# Side-chain choices in an antibody Fv against an Imm33 domain protein

The starting design was an antibody Fv directed at an immunity protein Imm33 domain-containing protein from Bacillota.

Target sequence: MKTSSGLGGSVVSNNILKNIGDLKWCIKEEPVNDLDNGWRFLSDIDTEEFLANASNMSVCDWGTIIEIEPAIINIFDMPIGTDITLLSENNKKYFVYTDSGEKVVF

Starting design: VH: QITLKESGPTLVKPTQTLTLTCTFSGFSVDDFLIVASWIRQPPGKALEWLASIDYLDYKNNNPSLKSRLTVTKDTSKNQVVLTMTNMDPVDTATYYCARTNLDYYSKEDIFVWGQGTLVTVSS VL: DIQMTQSPSSLSTSVGDRVTITCRASQGIYKGVAWYQQKPGKAPKLLIYAASNLASGVASRFSGSGSGTDFTFTISSLQPEDVATYFCQQIYNHTGTFGQGTKLEIK

Backbone model:
């Protein structure tokens, strides 16, 4: 039984929140303050122009994002610098490292 | 119950500055993922988005009106204020404030509008 | 700037008929469209968001579809209380451009 547990806030694309695009990319960056867990979640439809406007991004607690995309439940403790892509095959979701394509194993 | 109410002058002379206030009830203007917006509708015409301010105080103005618009938030009064300079008769419209919840998965009260206030610009 | 072109501008039809209204975006906006109902003297009411999701409390006779640039709003069986003007809005980015509206009347 789990609710939001104070795992801080993540930056998330509004396209994910608005159900216009699907969560696709997960990047862990250096936190910018004590409330920031370092995670950034981008959608499959986010263009560079879209991402350049801060108004198109939001800060959400971990629990809110898990409710939208449960596949992220095990990635929280991955190291800063993690850059992974969510893929789906035969209704099974899994992550790969974005640069190498190697499957992330938990 | 979520409600929004616009207040301000209904008659403005050309070149004057319009100031409209939106008062929120049933939620806080600072609530998580909330965006407050101003939209207008000239009589019989399409809706036009004017400006927004979000829960992180990020502001956006319609680029075609950018220099004329200022949006501010007063958390203590639970209000959002629109200021629009150099009014012209073409700006005659019903002005609405609106609240958007950026989390569309919540499904309830995603987009709630005020009743609107008609502002007439004439000499 | 994303323009939304809505068609038709007006429509007159009978109770029980299927109503179809379309919007075309000037560029790809994926599922980034919302549909509103506006009755005279009232603020718009959200019906559909993200192209196809029914807003809470909205009757199941209303539906939406489409992706990319072409979007459709449908009333499966027109009821008397559905007389209104209907608007689409792009919700892909912060500028939130609206279509010009479709005035729906009953014969």
């Amino acid at each position: 039984m789990k609710t939001s547990s104070g795992l801080g806030g993540s930056v998330v694309s509004n396209n994910i929140l608005k159900n216009i695009g699907d969560l696709k990319w997960c990047i862990k960056e250096e936190p910018v303050n004590d409330l920031d867990n370092g995670w950034r979640f981008l959608s499959d439809i986010d263009t560079e122009e879209f991402l350049a406007n801060a108004s198109n991004m939001s800060v959400c607690d971990w629990g809110t994002i898990i409710e939208i995309e449960p596949a992220i439940i095990n990635i929280f403790d991955m190291p800063i610098g993690t850059d992974i892509t969510l893929l789906s095959e035969n209704n099974k979701k899994y992550f790969v490292y974005t640069d190498s394509g190697e499957k992330v194993v938990f | 119950q979520i409600t929004l109410k616009e207040s301000g002058p209904t008659l403005v002379k050309p070149t004057q500055t319009l100031t409209l206030t939106c008062t929120f009830s049933g939620f806080s203007v600072d609530d998580f993922l909330i965006v407050a917006s101003w939209i207008r509708q000239p009589p019989g015409k399409a809706l036009e988005w004017l400006a927004s301010i979000d829960y992180l105080d990020y502001k956006n103005n319609n680029p075609s009106l950018k220099s004329r618009l200022t949006v501010t938030k007063d958390t203590s009064k639970n209000q959002v204020v629109l200021t629009m300079t150099n009014m012209d008769p073409v700006d005659t419209a019903t002005y609405y404030c609106a609240r958007t919840n950026l989390d569309y998965y919540s499904k309830e009260d995603i987009f709630v509008w005020g009743q609107g206030t008609l502002v007439t610009v004439s000499s | 700037d994303i323009q939304m072109t809505q068609s038709p501008s007006s429509l007159s039809t009978s109770v029980g008929d299927r109503v179809t209204i379309t919007c075309r975006a000037s560029q790809g906006i994926y599922k980034g469209v919302a549909w509103y109902q506006q009755k005279p003297g009232k603020a718009p009411k959200l019906l559909i968001y993200a192209a196809s999701n029914l807003a809470s409390g909205v009757a199941s006779r209303f539906s939406g579809s489409g992706s990319g640039t072409d979007f459709t709003f449908t009333i499966s069986s027109l009821q008397p209380e559905d007389v209104a003007t209907y608007f689409c809005q792009q919700i892909y980015n912060h500028t939130g451009t609206f279509g010009q509206g479709t005035k729906l009347e009953i014969k």

Residues are numbered sequentially along each chain, not by an antibody scheme. All structures and outcomes were computed, so they are plausible estimates rather than measurements.

The Fv sat against a largely helical surface and a neighbouring strand. In heavy-chain CDR-H3, Tyr104 made a backbone hydrogen bond with target Leu17 and lay against target Lys18, while Tyr105 reached target Leu17, Asn19 and Ile68. Heavy-chain Phe32, Leu33 and Tyr55 met the strand around target Val59 and Cys60. The light chain covered target Ile20, Ile45 and Phe50. This design was the first reference, the running best against which a variant was judged.

## 1. Light-chain p.Tyr92Trp

Light-chain p.Tyr92Trp, in CDR-L3, greatly reduced predicted binding. The tyrosine had rested against target Asn15, Ile45 and Phe50 and hydrogen-bonded to the Ile45 backbone. The variant could not be placed reliably, perhaps because the larger indole did not fit this niche.

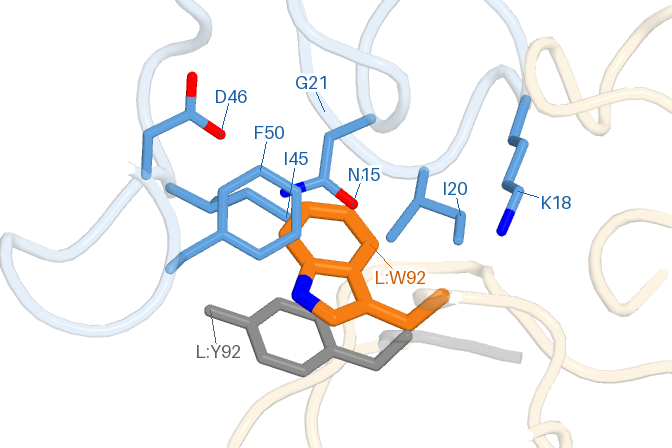
Light-chain p.Tyr92Trp is overlaid on the reference pose near target Asn15, Ile45 and Phe50, with the old side chain gray, the new one orange and target residues blue. Only one of the repeated predictions is pictured each time, with dashes for its possible hydrogen bonds; the text goes by what most predictions agree on, which may be fewer bonds.

## 2. Heavy-chain p.Tyr105Ser

Heavy-chain p.Tyr105Ser was far inferior by the score. Tyrosine had spanned target Leu17, Asn19 and Ile68, with a hydrogen bond to Asn19. No dependable pose emerged with serine, which keeps a hydroxyl but probably lacked the necessary reach and surface.

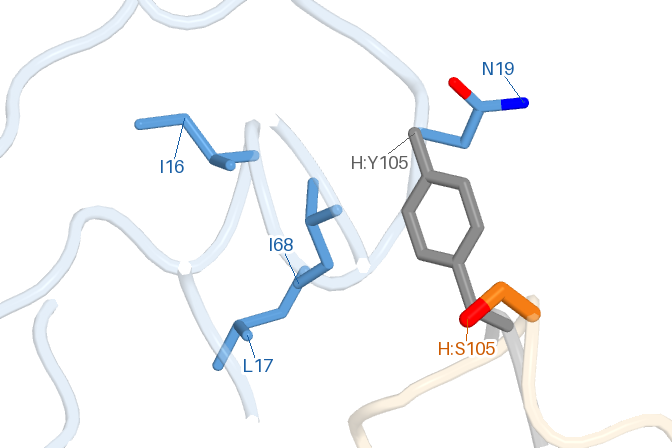
Heavy-chain p.Tyr105Ser is shown with target Leu17, Asn19 and Ile68.

## 3. Light-chain p.His94Pro

Light-chain p.His94Pro improved predicted binding and was carried forward. Histidine had hydrogen-bonded to target Asn53, whereas proline lay against target Ser55. Packing was also lost between light-chain Ile91 and target Ile20, and between light-chain Tyr92 and target Asn15. The contacts alone did not explain the gain; proline may have held CDR-L3 in a suitable shape.

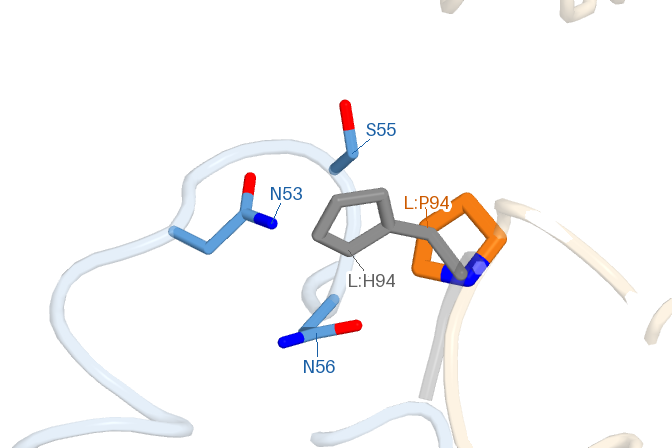
Light-chain p.His94Pro appears beside target Asn53, Ser55 and Asn56.

## 4. Light-chain p.Ala50Lys

With light-chain p.Ala50Lys, in CDR-L2, predicted binding was sharply reduced. Alanine had only grazed target Lys18 and Asn19, and the variant had no trustworthy placement. A long cation here could have crowded the interface or repelled target Lys18.

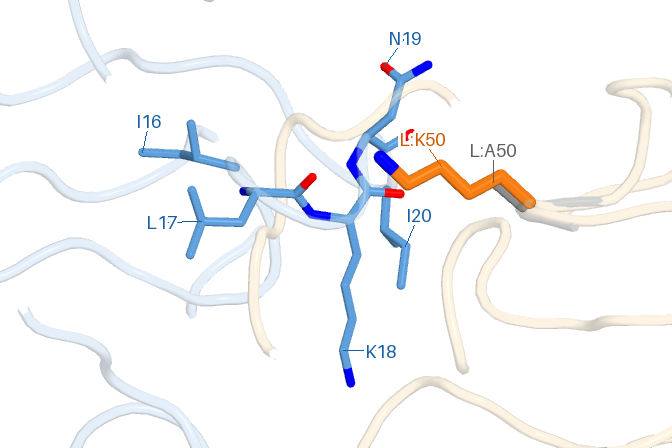
Light-chain p.Ala50Lys is overlaid on the reference pose near target Lys18 and Asn19.

## 5. Heavy-chain p.Phe32Ser and light-chain p.Asn93Gly

Heavy-chain p.Phe32Ser combined with light-chain p.Asn93Gly was superior by the score, and both entered the reference. In CDR-H1, phenylalanine had covered target Val59 and Cys60, while serine merely brushed target Met1 and Val59. Heavy-chain Tyr55 also lost its packing against target Ser58. In CDR-L3, glycine kept the asparagine's faint contact with target Asn56 and added another with target Lys18. This comparison could not assign the gain to either mutation.

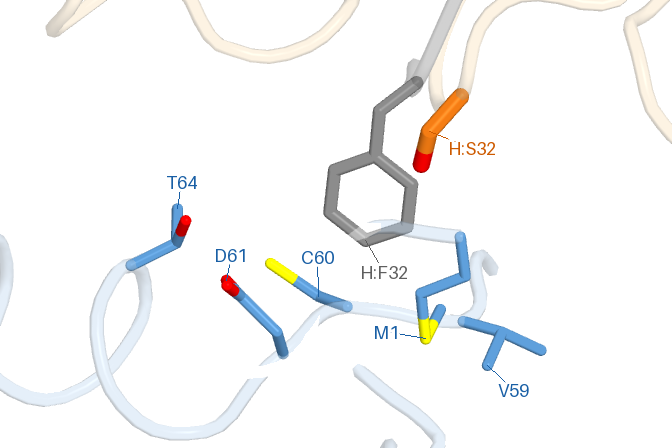
Heavy-chain p.Phe32Ser is shown with target Met1, Val59 and Cys60.

## 6. Light-chain p.Gly93Asn

The reversion light-chain p.Gly93Asn reduced predicted binding, so glycine stayed. Asparagine skimmed target Phe50 and Asn56, much as glycine had skimmed target Lys18 and Asn56. This isolated a benefit of glycine, possibly its backbone freedom next to light-chain Pro94. The separate worth of heavy-chain Ser32 remained unknown.

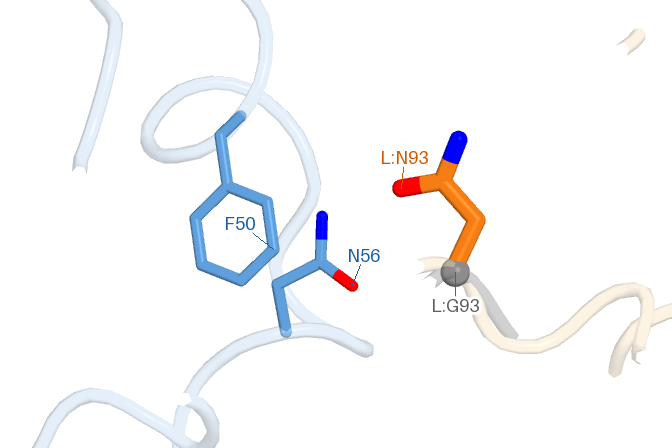
Light-chain p.Gly93Asn appears beside target Phe50 and Asn56.

## 7. Heavy-chain p.Tyr58Met and p.Asp103Tyr

The variant carrying heavy-chain p.Tyr58Met and p.Asp103Tyr was far inferior by the score. The CDR-H2 tyrosine had leaned on target Ala54, and the CDR-H3 aspartate had lightly touched target Leu17, Thr64 and Ile68. The new complex was too uncertain to interpret. Removing one ring, adding the other, or both could have been responsible.

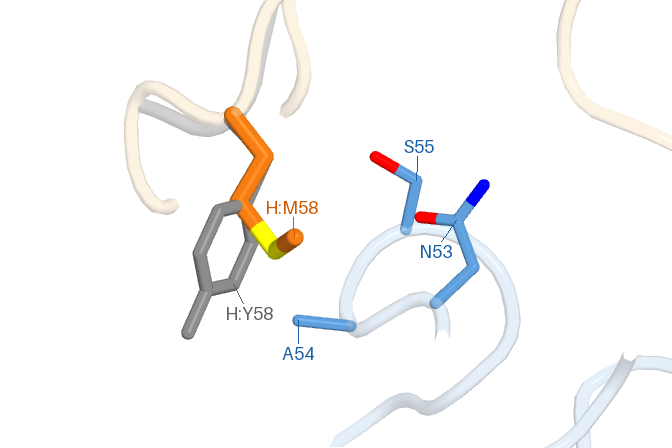
Heavy-chain p.Tyr58Met is overlaid on the reference pose near target Asn53, Ala54 and Ser55.

## 8. Light-chain p.Tyr92Asn

Light-chain p.Tyr92Asn strongly reduced predicted binding. The reference tyrosine lay against target Phe50, and the variant gave no reliable pose. A small polar amide presumably could not replace that aromatic packing.

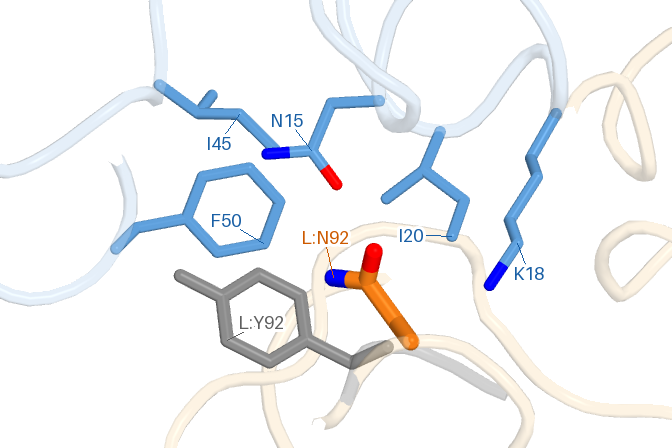
Light-chain p.Tyr92Asn is overlaid on the reference pose near target Asn15, Ile45 and Phe50.

## 9. Heavy-chain p.Tyr105Ser

Heavy-chain p.Tyr105Ser, now made in the updated reference, was inferior by the score. This time the complex could be modelled: serine made only glancing contact with target Leu17 and Ile68, and the hydrogen bond to target Asn19 was gone. This supported the idea that serine was too short.

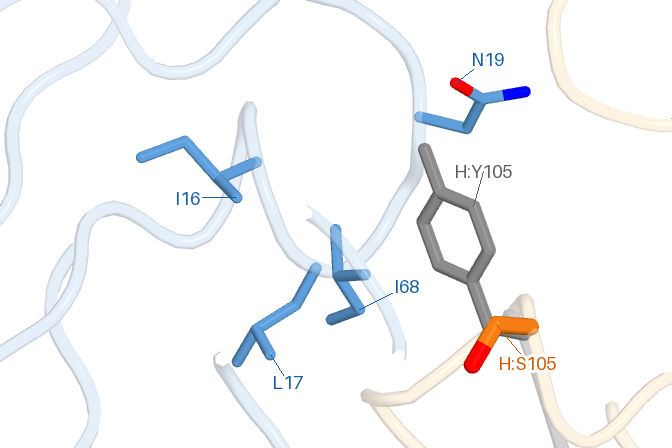
Heavy-chain p.Tyr105Ser is drawn among target Ile16, Leu17, Asn19 and Ile68.

## 10. Light-chain p.Tyr30Phe

Light-chain p.Tyr30Phe, in CDR-L1, left predicted binding essentially unchanged, and the reference kept tyrosine. Both rings rested on target Ile45, suggesting that the hydroxyl contributed little at this hydrophobic contact.

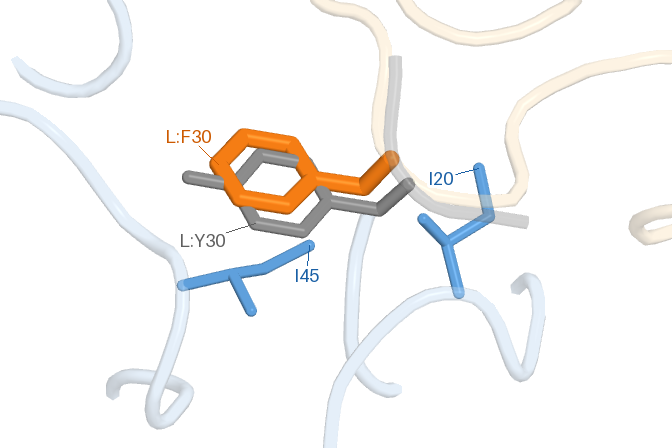
Light-chain p.Tyr30Phe is shown with target Ile20 and Ile45.

## 11. Heavy-chain p.Leu33Gly

Heavy-chain p.Leu33Gly, in CDR-H1, was far inferior by the score. Leucine had made marginal contact with target Leu17, Ser58, Val59 and Cys60. Glycine made no consistent contact, although heavy-chain Leu102 gained packing against target Asn14. So large a penalty for such light contacts suggested that the lost leucine also supported the surrounding loops.

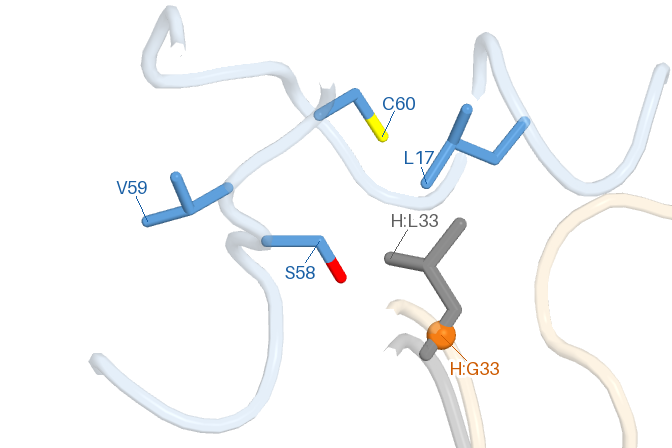
Heavy-chain p.Leu33Gly appears beside target Leu17, Ser58, Val59 and Cys60.

## 12. Light-chain p.Tyr92His

Light-chain p.Tyr92His reduced predicted binding. Histidine still lay against target Phe50, but its smaller, more polar ring was probably a poorer partner. Together with the tryptophan and asparagine variants, this pointed to a preference for a ring of tyrosine's size.

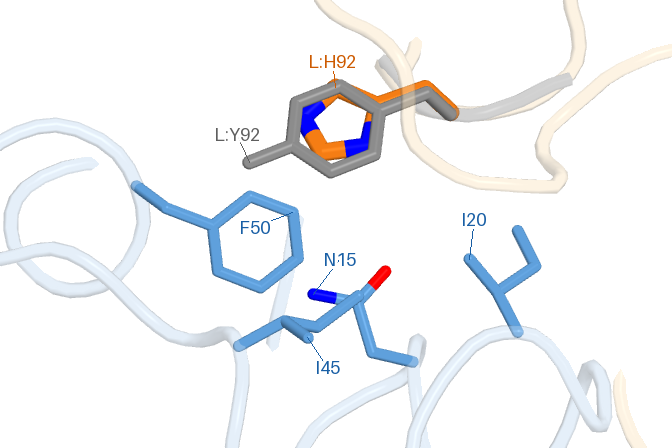
Light-chain p.Tyr92His is shown with target Asn15, Ile45 and Phe50.

## 13. Heavy-chain p.Thr100Glu

Heavy-chain p.Thr100Glu, in CDR-H3, improved predicted binding and joined the reference. Threonine had made no lasting target contact, whereas glutamate formed a salt bridge with target Lys18. The longer, acidic side chain plausibly supplied a countercharge to a lysine already partly covered by the antibody.

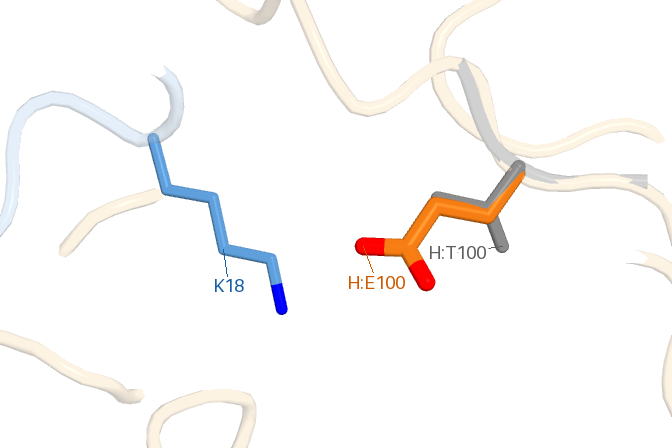
Heavy-chain p.Thr100Glu is drawn with target Lys18.

## 14. Heavy-chain p.Leu33Gln and light-chain p.Tyr30Arg

Pairing heavy-chain p.Leu33Gln with light-chain p.Tyr30Arg greatly reduced predicted binding. Glutamine replaced leucine's light contacts with a hydrogen bond to the target Val59 backbone. Arginine preserved packing against target Ile45 and added salt bridges to target Asp22 and Asp44. Light-chain Lys31 and Tyr92 gained hydrogen bonds to the backbones of target Asn19 and Ile45, respectively, and that tyrosine also settled against Ile45. Light-chain Pro94 lost its packing with target Ser55.

These mostly added contacts did not account for the result. Stripping water from polar groups or losing the leucine's support may have outweighed them, but neither mutation was tested alone.

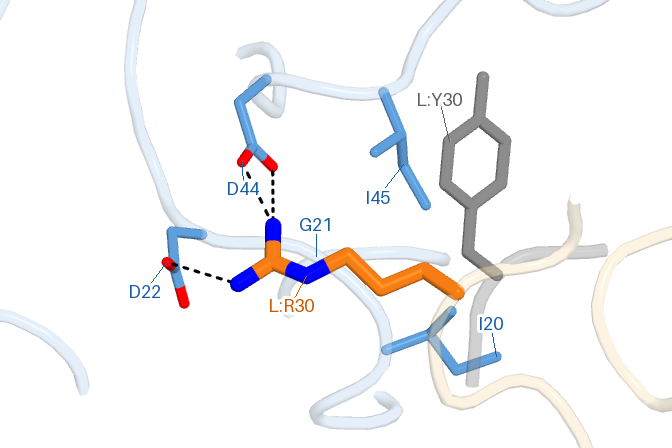
Light-chain p.Tyr30Arg appears beside target Asp22, Asp44 and Ile45.

## 15. Heavy-chain p.Glu100Met and p.Leu102Ile

Heavy-chain p.Glu100Met with p.Leu102Ile was far inferior by the score. Methionine lay along target Lys18 but could not form the salt bridge. Isoleucine pressed against target Asn14, Leu17 and Lys18, which leucine had only brushed. Loss of the charge pair was a likely cause, though the β-branched isoleucine might also have strained CDR-H3.

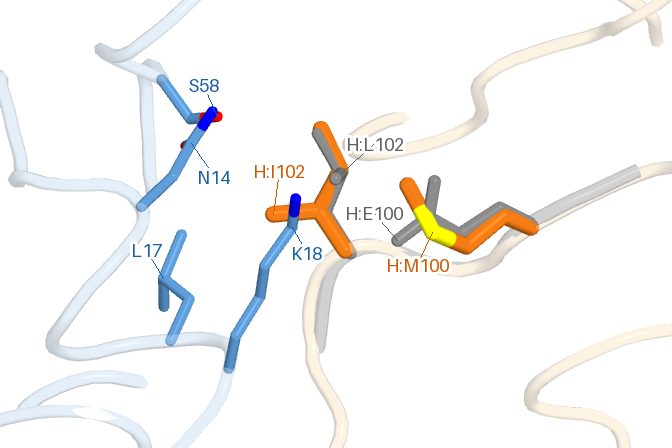
Heavy-chain p.Glu100Met and p.Leu102Ile are shown with target Asn14, Leu17, Lys18 and Ser58.

## 16. Heavy-chain p.Tyr105Leu

With heavy-chain p.Tyr105Leu, predicted binding was reduced. Leucine settled against target Glu67 and Ile68, giving up tyrosine's packing with target Leu17 and Asn19 and its hydrogen bond. Light-chain Ala50 also lost its packing against target Asn19. Hydrophobic bulk alone seemed insufficient here.

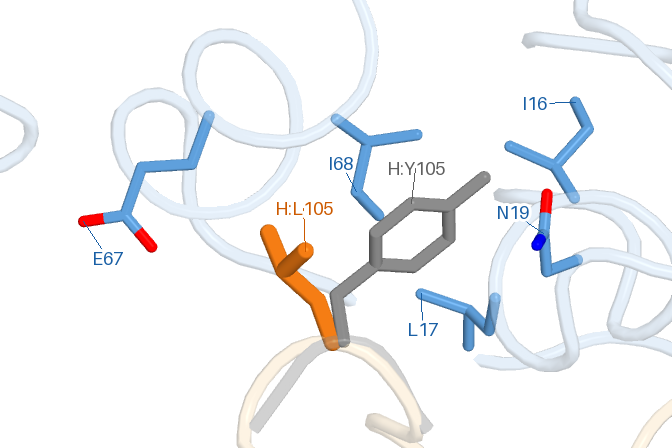
Heavy-chain p.Tyr105Leu is drawn among target Leu17, Asn19, Glu67 and Ile68.

## What the predictions favored

The best design was variant 13, far superior to the start by the score and with a confidently predicted interface. It carried heavy-chain p.Phe32Ser and p.Thr100Glu, and light-chain p.Asn93Gly and p.His94Pro.

Final design: VH: QITLKESGPTLVKPTQTLTLTCTFSGFSVDDSLIVASWIRQPPGKALEWLASIDYLDYKNNNPSLKSRLTVTKDTSKNQVVLTMTNMDPVDTATYYCARENLDYYSKEDIFVWGQGTLVTVSS VL: DIQMTQSPSSLSTSVGDRVTITCRASQGIYKGVAWYQQKPGKAPKLLIYAASNLASGVASRFSGSGSGTDFTFTISSLQPEDVATYFCQQIYGPTGTFGQGTKLEIK

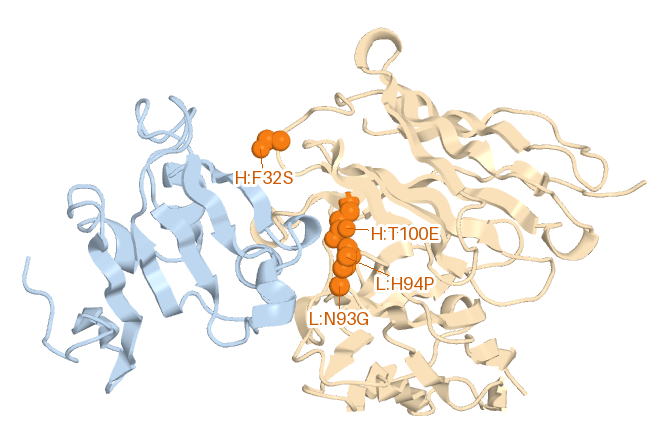
The whole final complex is shown with the target pale blue, the binder pale orange and the side chains that differ from the start as orange spheres.

The predictions favored a binder built around target Leu17, Lys18 and Asn19. In the heavy chain, this meant an acid at position 100 to pair with the lysine, Tyr104 alongside it, and a tyrosine at 105 for both packing and hydrogen bonding. Heavy-chain Tyr55, Tyr58 and Asn60 held target Val59, Ala54 and Ser55, respectively, although none was varied alone. Leucine was preferred at heavy-chain 33 despite its faint contacts.

In the light chain, the predictions favored Tyr92 against target Phe50, followed by Gly93 and Pro94. Either tyrosine or phenylalanine served at position 30 against target Ile45, and a small alanine suited position 50 much better than lysine.

The predictions argued against shrinking heavy-chain Tyr105 or Leu33, changing the ring at light-chain 92, or placing a bulky positive residue near target Lys18. Extra hydrogen bonds and salt bridges did not by themselves guarantee better predicted binding.